Scientist: The site on this GyrI-like domain-containing protein from Bacteroidota mixes oily side chains with charged groups and exposed backbone. How does a binder cover the first without leaving the others short of polar partners?

The target is: MDIIEFKEDIPAFYVEAEGFPSGVKEAHDKLHSLLSGDEDRPYYGISHNTEDRGIVYRAAAREMFPGEAQSLGCKGFLVAKGSYLAETLHHWRKEEGIIALTFQKLLHHPSIDPNGYCLEIYHPTGYVQCMVKLDDELLKIKSRI

The starting 80-residue minibinder is: NNEEIFAKLLEEFVDKLFELLMQLAKDGDPDPIEKAKEFAQEFIDEHSGTFEFTDRQIKLLKFDATILAAPFLREAELKQ

Predicted starting complex, target first:
């Protein structure tokens, strides 16, 4: 379990799931279809809580050139720069409940940004990074002590 | 000190919430997110007599409840 820092915002585009959890797979399938099965880029799962709709899930992919999102009819999204608490899983499809257990570990951290989100990065090589956005301002205050 | 006490409360909260979510999944509960939200409010109420939660800490507990329930549901969906 490590703190990872993104030095820059990461441009992405997404298909929003029509419901949660019952739209998650369909959103990923649609995104993959729009990209003609591109397996050479990372795909993202982004979960955040809203007051009016509950959990909103976005299946996303990194935008590889300007205008790609628009050309596909997708909305854009910036994966925020800053600090994330992260854990890497190499065999997640074979282990029942391993993603949930991983987030149980991550969510013990008191410096998680309560207005942030969870991020899953599905790498082309088959491993996933489970991540949660940290509160950079709180981390900065703690580092000064 | 507040941060050390909250860190211990957060550990207890997340562990108990995970046990609840495991039981709800085993029981086939139709709305584990709502049960997780109820648990978070009950935990806050139970401890508010002896610990003064900040607004950020309350938001974090509620965030954790919703987000922890999500992986149980999402993992099942993705593996189907």
């Amino acid at each position: 379990m490590d703190i990872i820092e993104f030095k820059e915002d990461i441009p992405a585009f997404y298909v929003e799931a029509e419901g949660f959890p019952s739209g998650v797979k369909e959103a990923h399938d649609k995104l993959h279809s729009l990209l003609s099965g591109d397996e050479d880029r990372p795909y993202y799962g982004i979960s955040h809580n809203t007051e009016d709709r509950g959990i909103v899930y976005r299946a996303a992919a990194r935008e590889m050139f300007p205008g790609e999102a628009q050309s596909l009819g997708c909305k854009g999204f910036l994966v925020a720069k800053g600090s994330y608490l992260a854990e890497t899983l190499h065999h997640w499809r074979k282990e029942e409940g391993i993603i949930a257990l991983t987030f149980q570990k991550l969510l013990h951290h008191p410096s998680i940004d309560p207005n942030g989100y969870c991020l899953e990065i599905y790498h082309p090589t088959g491993y996933v990074q489970c991540m949660v956005k940290l509160d950079d301002e709180l981390l900065k205050i703690k580092s000064r002590i | 000190n507040n941060e050390e006490i909250f860190a211990k409360l957060l550990e207890e909260f997340v562990d108990k919430l995970f046990e609840l979510l495991m039981q709800l999944a085993k029981d086939g509960d139709p709305d584990p997110i709502e049960k997780a939200k109820e648990f978070a409010q009950e935990f806050i109420d139970e401890h508010s007599g002896t610990f003064e939660f900040t607004d950020r800490q309350i938001k974090l507990l509620k965030f954790d409840a919703t987000i922890l329930a999500a992986p149980f549901l999402r993992e099942a969906e993705l593996k189907q």

Colleague: We can follow each change against the baseline, the best design so far. All structures and effects on binding here are computed, not measured.

Scientist: Binder Phe18, in helix 1, rests on target Leu101 and Gln104, and binder Glu77, in helix 3, on target Pro21 and Ser22. Does F18Y+E77A improve predicted affinity?

Colleague: Yes, predicted affinity improves, and this becomes the baseline. The tyrosine keeps the same partners, while the alanine only grazes Pro21. The contacts don't reveal which change helps.

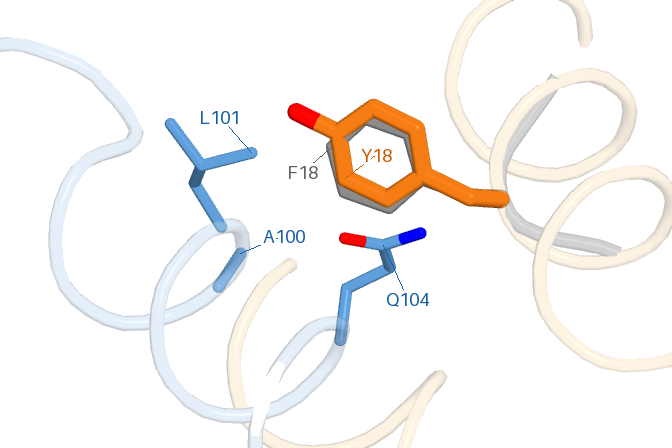
F18Y beside target Ala100, Leu101 and Gln104, with the old side chain gray, the new one orange and target residues blue. Throughout, dashed lines are the polar contacts of just the one model drawn; the discussion ignores those that don't recur across predictions.

Scientist: Binder Leu68 lies against target Phe103, Gln104 and Leu107, and binder Leu78 against target Val24. L68F+L78K: gain, loss or wash?

Colleague: A large predicted loss. The phenylalanine keeps those neighbours, but the lysine finds no stable partner. Ring crowding or the lost hydrophobic contact with Val24 could be responsible.

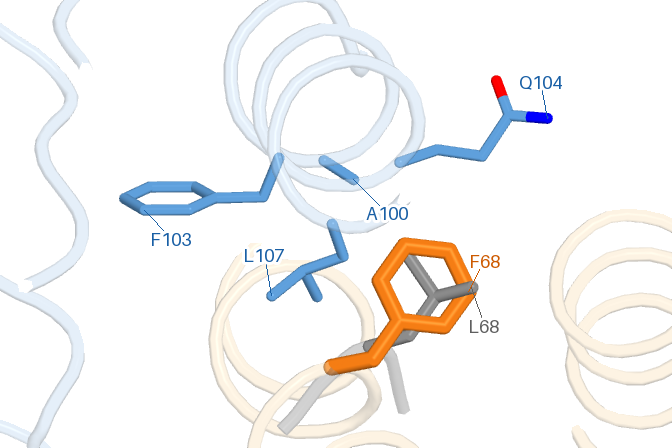
L68F with target Ala100, Phe103, Gln104 and Leu107.

Scientist: Binder Asp64, in helix 3, touches target Leu107. Is modelled binding preserved with D64N?

Colleague: Preserved and improved in the prediction, so the change stays. The asparagine adds a hydrogen bond to the Leu107 backbone. Its amide can donate where a carboxylate cannot, and is probably easier to bury beside leucine.

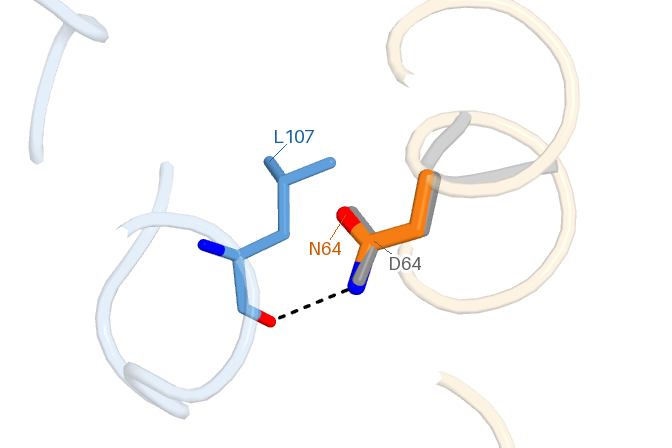
D64N beside target Leu107.

Scientist: Binder Arg56 hydrogen-bonds to the backbone of target Pro110 and Ile112 and forms a salt bridge with target Asp135. Like binder Lys59, it also touches target Pro114. What does R56E+K59R do to predicted affinity?

Colleague: Predicted affinity falls sharply, and the binder can't be placed reliably. Glutamate would plausibly forfeit those hydrogen bonds and repel Asp135, though neither change is tested alone.

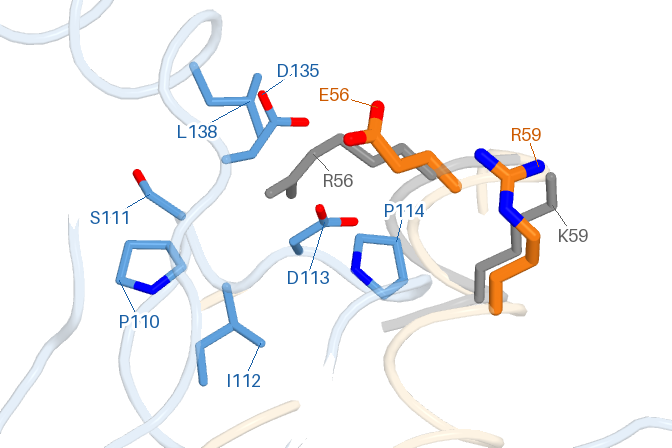
R56E+K59R with target Pro110, Ile112, Pro114 and Asp135.

Scientist: Binder Leu10, in helix 1, leans on target His108 and Pro110. Does predicted binding survive L10Q intact?

Colleague: No, it's expected to weaken. The glutamine hydrogen-bonds to the backbone of target Leu107 and His109, which apparently doesn't repay the lost packing.

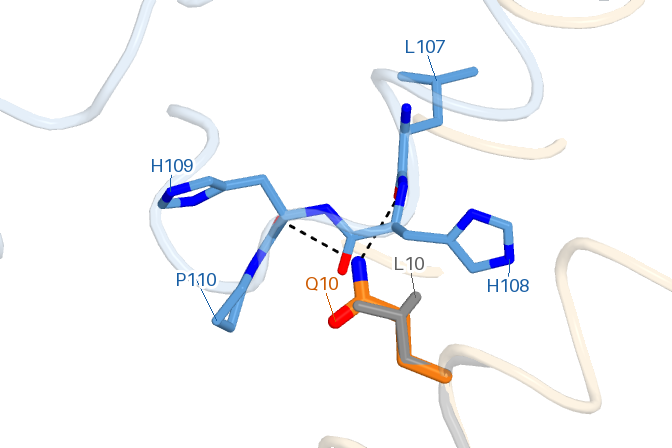
L10Q with target Leu107, His108, His109 and Pro110.

Scientist: Back to binder Leu68, against target Phe103, Gln104 and Leu107. Does L68N tend to improve or spoil modelled binding?

Colleague: It's predicted to spoil it badly. The asparagine retains only Leu107, and binder Val14 and Asn64 stop packing against that residue. A small polar group probably leaves this hydrophobic patch poorly covered.

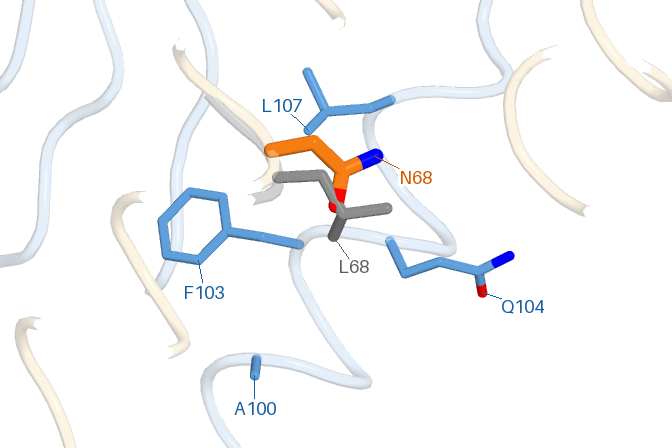
L68N with target Ala100, Phe103, Gln104 and Leu107.

Scientist: Binder Thr66, in helix 3, meets Asn49 and Ile55 on the target's strands. Does T66S improve predicted affinity?

Colleague: No, predicted affinity drops. The serine hydrogen-bonds to Asn49 but loses Ile55, suggesting that threonine's methyl group matters more than the new bond.

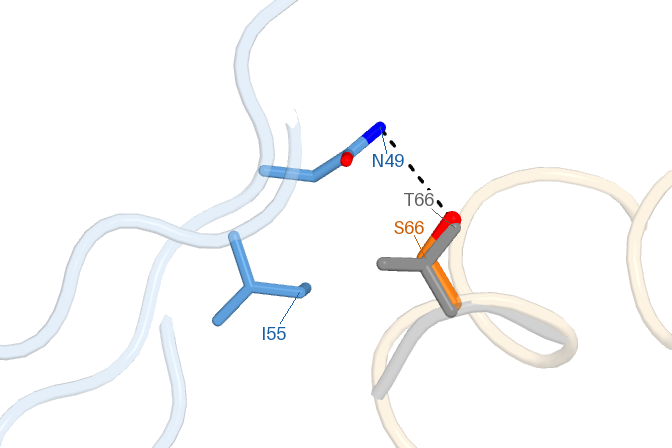
T66S beside target Asn49 and Ile55.

Scientist: Binder Asn64 bonds to the backbone of target Leu107, and binder Leu73 covers target Phe20 and Pro21. Is N64L+L73I a gain, a loss or a wash?

Colleague: A heavy predicted loss. Both new side chains keep their neighbours, but leucine cannot make that hydrogen bond, and binder Phe63 loses target Val132. The missing bond is a plausible cause, although isoleucine's different branching may contribute.

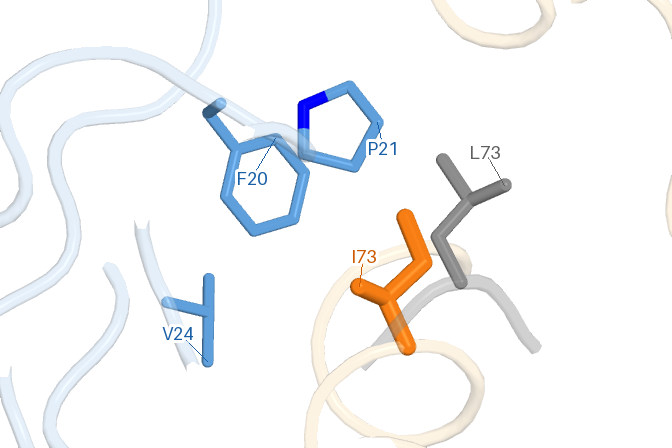
L73I with target Phe20, Pro21 and Val24.

Scientist: Binder Ile67 contacts target Leu107 and Cys118, while binder Glu75 bonds to the backbone of target Gly97. Is predicted binding preserved with I67F+E75N?

Colleague: No, it's greatly reduced in the model. The ring keeps Cys118 but trades Leu107 for target Ser47, His48 and Asn49. The asparagine merely brushes target Gly97 and Ile99, perhaps too short to make the bond. Either change could hurt.

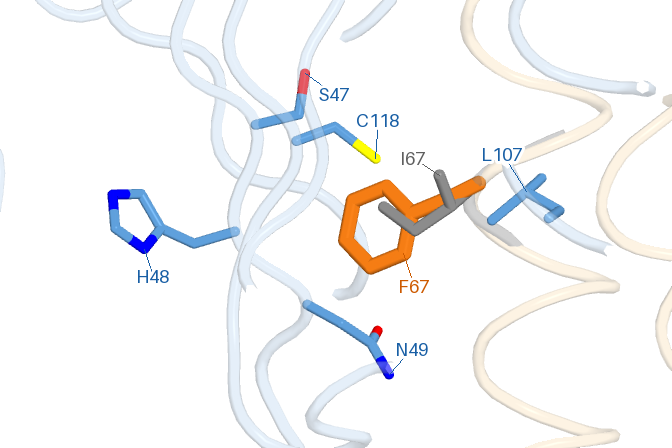
I67F among target Ser47, His48, Asn49, Leu107 and Cys118.

Scientist: Binder Arg74 lies on target Phe20, Val24 and Tyr57 and pairs with target Glu120. With binder Ile67 again on target Leu107 and Cys118, describe the predicted effect of I67F+R74P.

Colleague: Predicted affinity falls steeply, and the binder shifts. The ring again reaches target Ser47 and Asn49, while the proline touches only target Ile99. The salt bridge is gone, and proline may also distort helix 3, though the ring could share the blame.

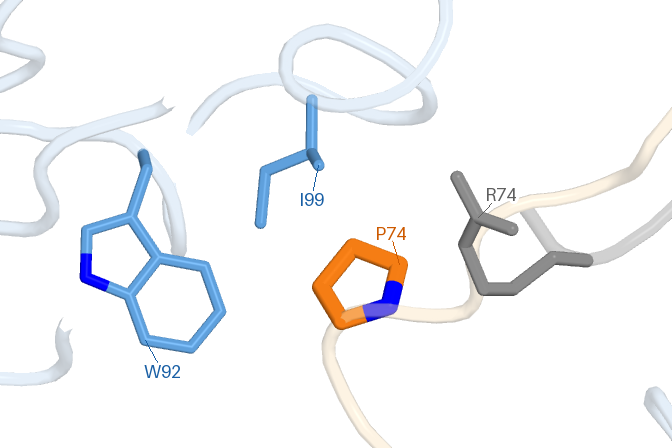
R74P near target Trp92 and Ile99, with the old binder laid onto the new pose.

Scientist: Binder Val14 nestles against target Gln104, Leu107 and His108, and binder Leu78 against target Val24. Does modelled binding survive V14R+L78I?

Colleague: No, it's predicted to weaken severely, with no trustworthy placement to read contacts from. A long, charged arginine may not fit valine's space, but the isoleucine can't be ruled out.

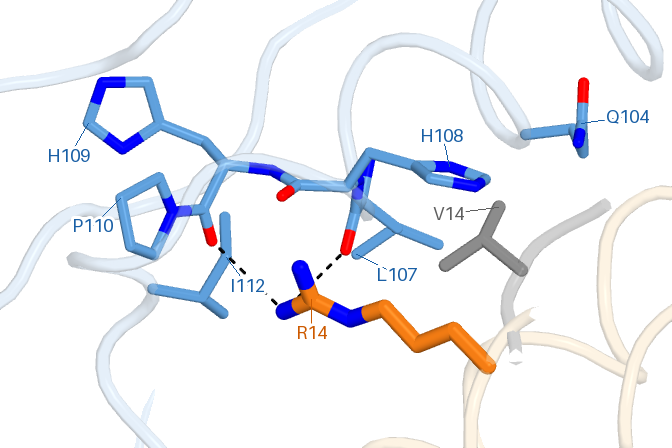
V14R with target Gln104, Leu107, His108 and nearby loop residues.

Scientist: Binder Gln80, the last residue, has no lasting contact with the target. Does Q80W improve or spoil predicted binding?

Colleague: It tends to spoil it in the prediction. The tryptophan finds no partner either, and binder Pro71 loses target Ile99 and Ala100. The effect seems indirect, and its cause is unclear.

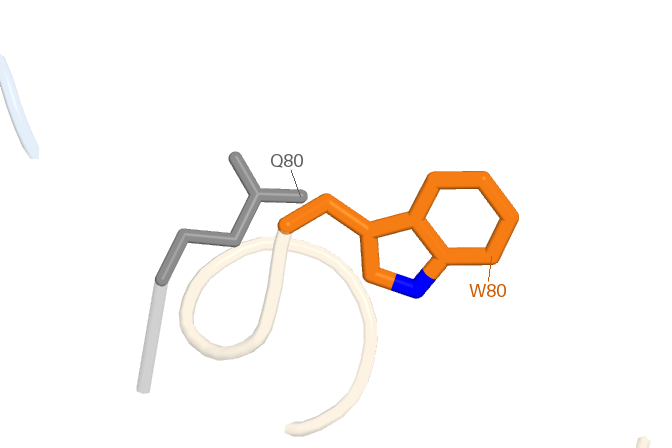
Q80W with the old binder laid onto the new pose and no target residue close enough to draw.

Scientist: Binder Leu10 touches target His108 and Pro110, and binder Glu11 also meets that histidine. Does L10N+E11K improve predicted affinity?

Colleague: Yes, predicted affinity improves, and both changes join the baseline. The asparagine hydrogen-bonds to the backbone of target Leu107 and His108, the lysine keeps His108, and binder Ala7 picks up target Pro110. Since glutamine fares worse than leucine here, polarity alone isn't the explanation. Asparagine's shorter reach may fit better, or the lysine may supply the benefit.

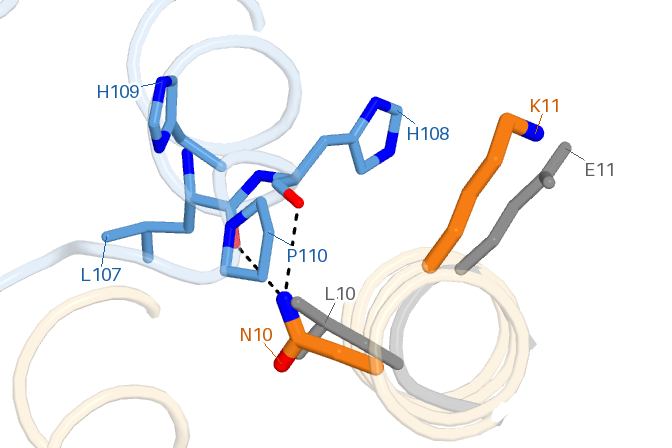
L10N+E11K with target Leu107, His108, His109 and Pro110.

Scientist: Binder Pro71, within helix 3, sits on target Ile99, Ala100 and Phe103. P71S: gain, loss or wash?

Colleague: A large predicted gain, and it's carried forward. The serine keeps only Phe103, but binder Glu75 gains a hydrogen bond to the backbone of target Ala100. Removing proline may relax the helix and let that glutamate settle in.

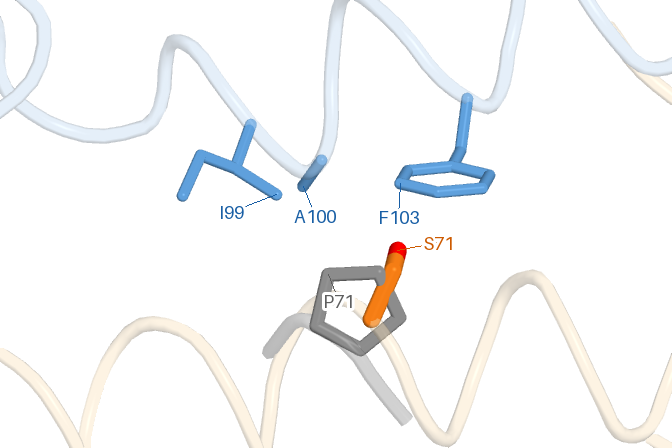
P71S beside target Ile99, Ala100 and Phe103.

Scientist: Binder Ile33, in helix 2, touches target Phe20. Is modelled binding preserved with I33L?

Colleague: Yes, essentially preserved in the prediction, so the baseline stands. The leucine touches target Ile55 instead, apparently an even exchange of hydrophobic contacts.

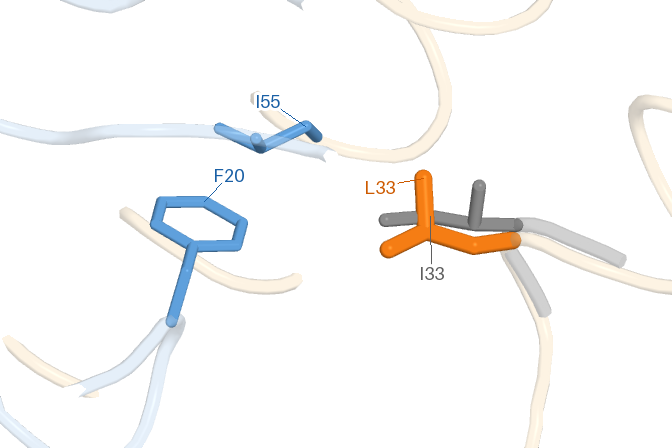
I33L with target Phe20 and Ile55.

Scientist: Binder Asp15 hydrogen-bonds to target Gln104 and His108, and binder Glu75 to the target backbone from Gly97 through Ala100. How does predicted affinity respond to D15E+E75R?

Colleague: Predicted affinity falls a long way. Both sets of bonds vanish, leaving binder Glu15 against target His108 and binder Arg75 against target Glu96. That backbone probably offers NH groups, which suit a carboxylate rather than arginine, though the losses at position 15 may matter too.

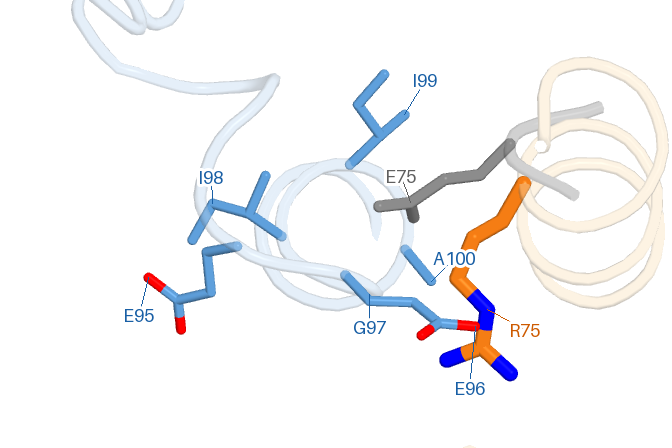
E75R beside the target stretch from Glu95 to Ala100.

Scientist: Binder Phe6, in helix 1, now has no consistent target partner. Does predicted binding survive F6W intact?

Colleague: Yes, about intact in the model, and the baseline keeps phenylalanine. The tryptophan just skims target Pro110. Binder Arg56 and Asn64 each lose a bond to the target backbone, so the contacts don't fully explain the steady result.

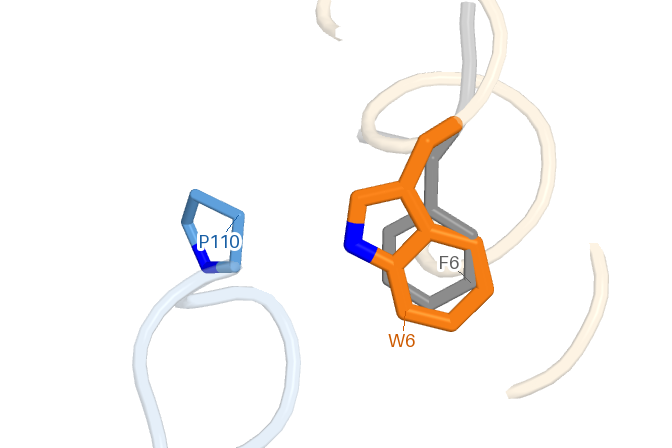
F6W near target Pro110.

Scientist: Binder Glu75 holds the target backbone from Gly97 through Ala100, and binder Ala77 touches target Val24. Does E75Y+A77I improve or spoil modelled binding?

Colleague: It's predicted to spoil it. The tyrosine bonds to the backbone of target Glu95 and Glu96 instead, and the isoleucine spreads over target Pro21, Val24 and Lys25. Binder Leu78 and Lys79 lose target Trp92. The new contacts seem not to replace the old ones.

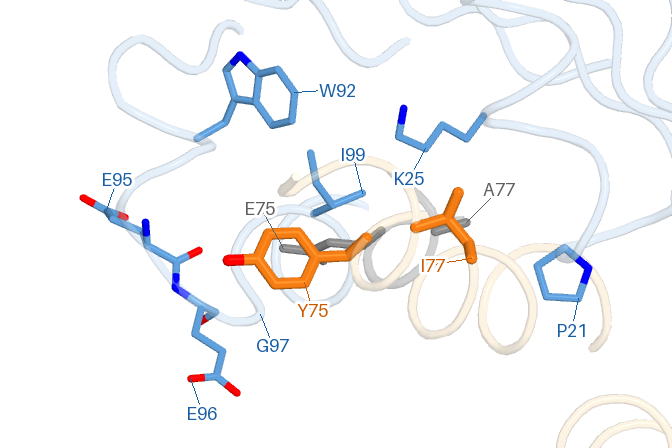
E75Y+A77I with target Pro21, Lys25, Trp92, Glu95, Glu96, Gly97 and Ile99.

Scientist: Binder Leu68 still meets target Phe103, Gln104 and Leu107. Does L68Y improve predicted affinity?

Colleague: No, predicted affinity drops, even though the tyrosine keeps those partners and hydrogen-bonds to the backbone of target Ala100. Together with the asparagine and phenylalanine designs, this suggests a space suited to leucine's size and shape.

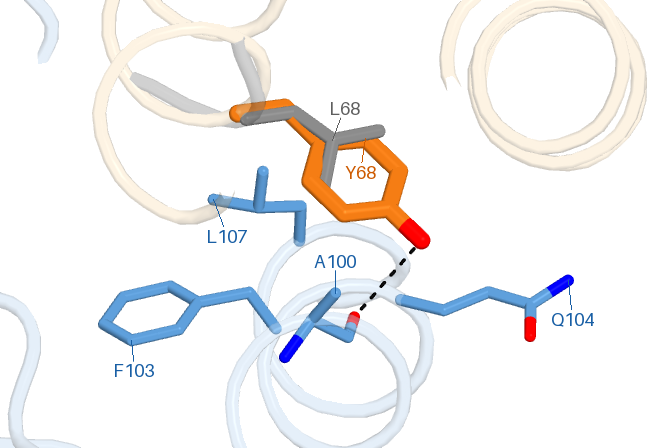
L68Y with target Ala100, Phe103, Gln104 and Leu107.

Scientist: Which design comes out best?

Colleague: The one carrying L10N+E11K+F18Y+D64N+P71S+E77A. Its interface is confidently modelled, and it's predicted to bind far better than the start.

Its sequence is: NNEEIFAKLNKEFVDKLYELLMQLAKDGDPDPIEKAKEFAQEFIDEHSGTFEFTDRQIKLLKFNATILAASFLREAALKQ

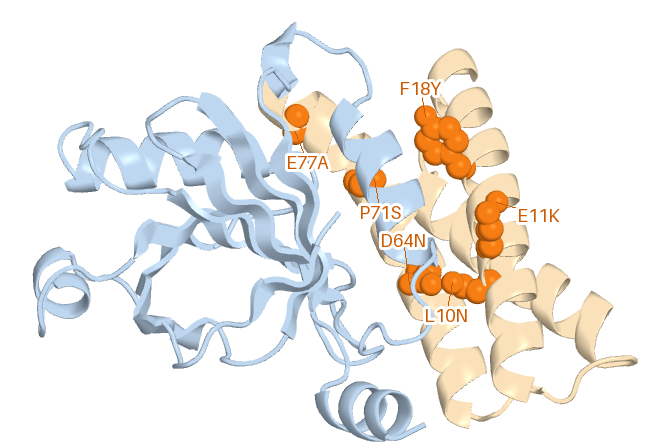
The final complex, with the target pale blue, the binder pale orange and side chains that differ from the start as orange spheres.

Scientist: So what does this target want from a binder?

Colleague: The predictions favor moderately sized aliphatic side chains, binder Val14, Ile67 and Leu68, around target Leu107, with binder Thr66 reaching target Ile55. Beside that patch they favor short amides that bond to the target backbone: binder Asn64 and, alongside Lys11, Asn10. Within binder helix 3, they strongly prefer serine to proline at 71.

The favored designs also keep the binder's charged anchors: Arg56 at target Asp135, Arg74 at target Glu120, Asp15 at target Gln104 and His108, and Glu75 on the target backbone from Gly97 through Ala100. That evidence comes from paired changes, so each anchor's share is uncertain. The predictions argue against reversing those charges, putting rings at binder positions 67 or 68, or assuming that an extra hydrogen bond makes up for a poorer fit.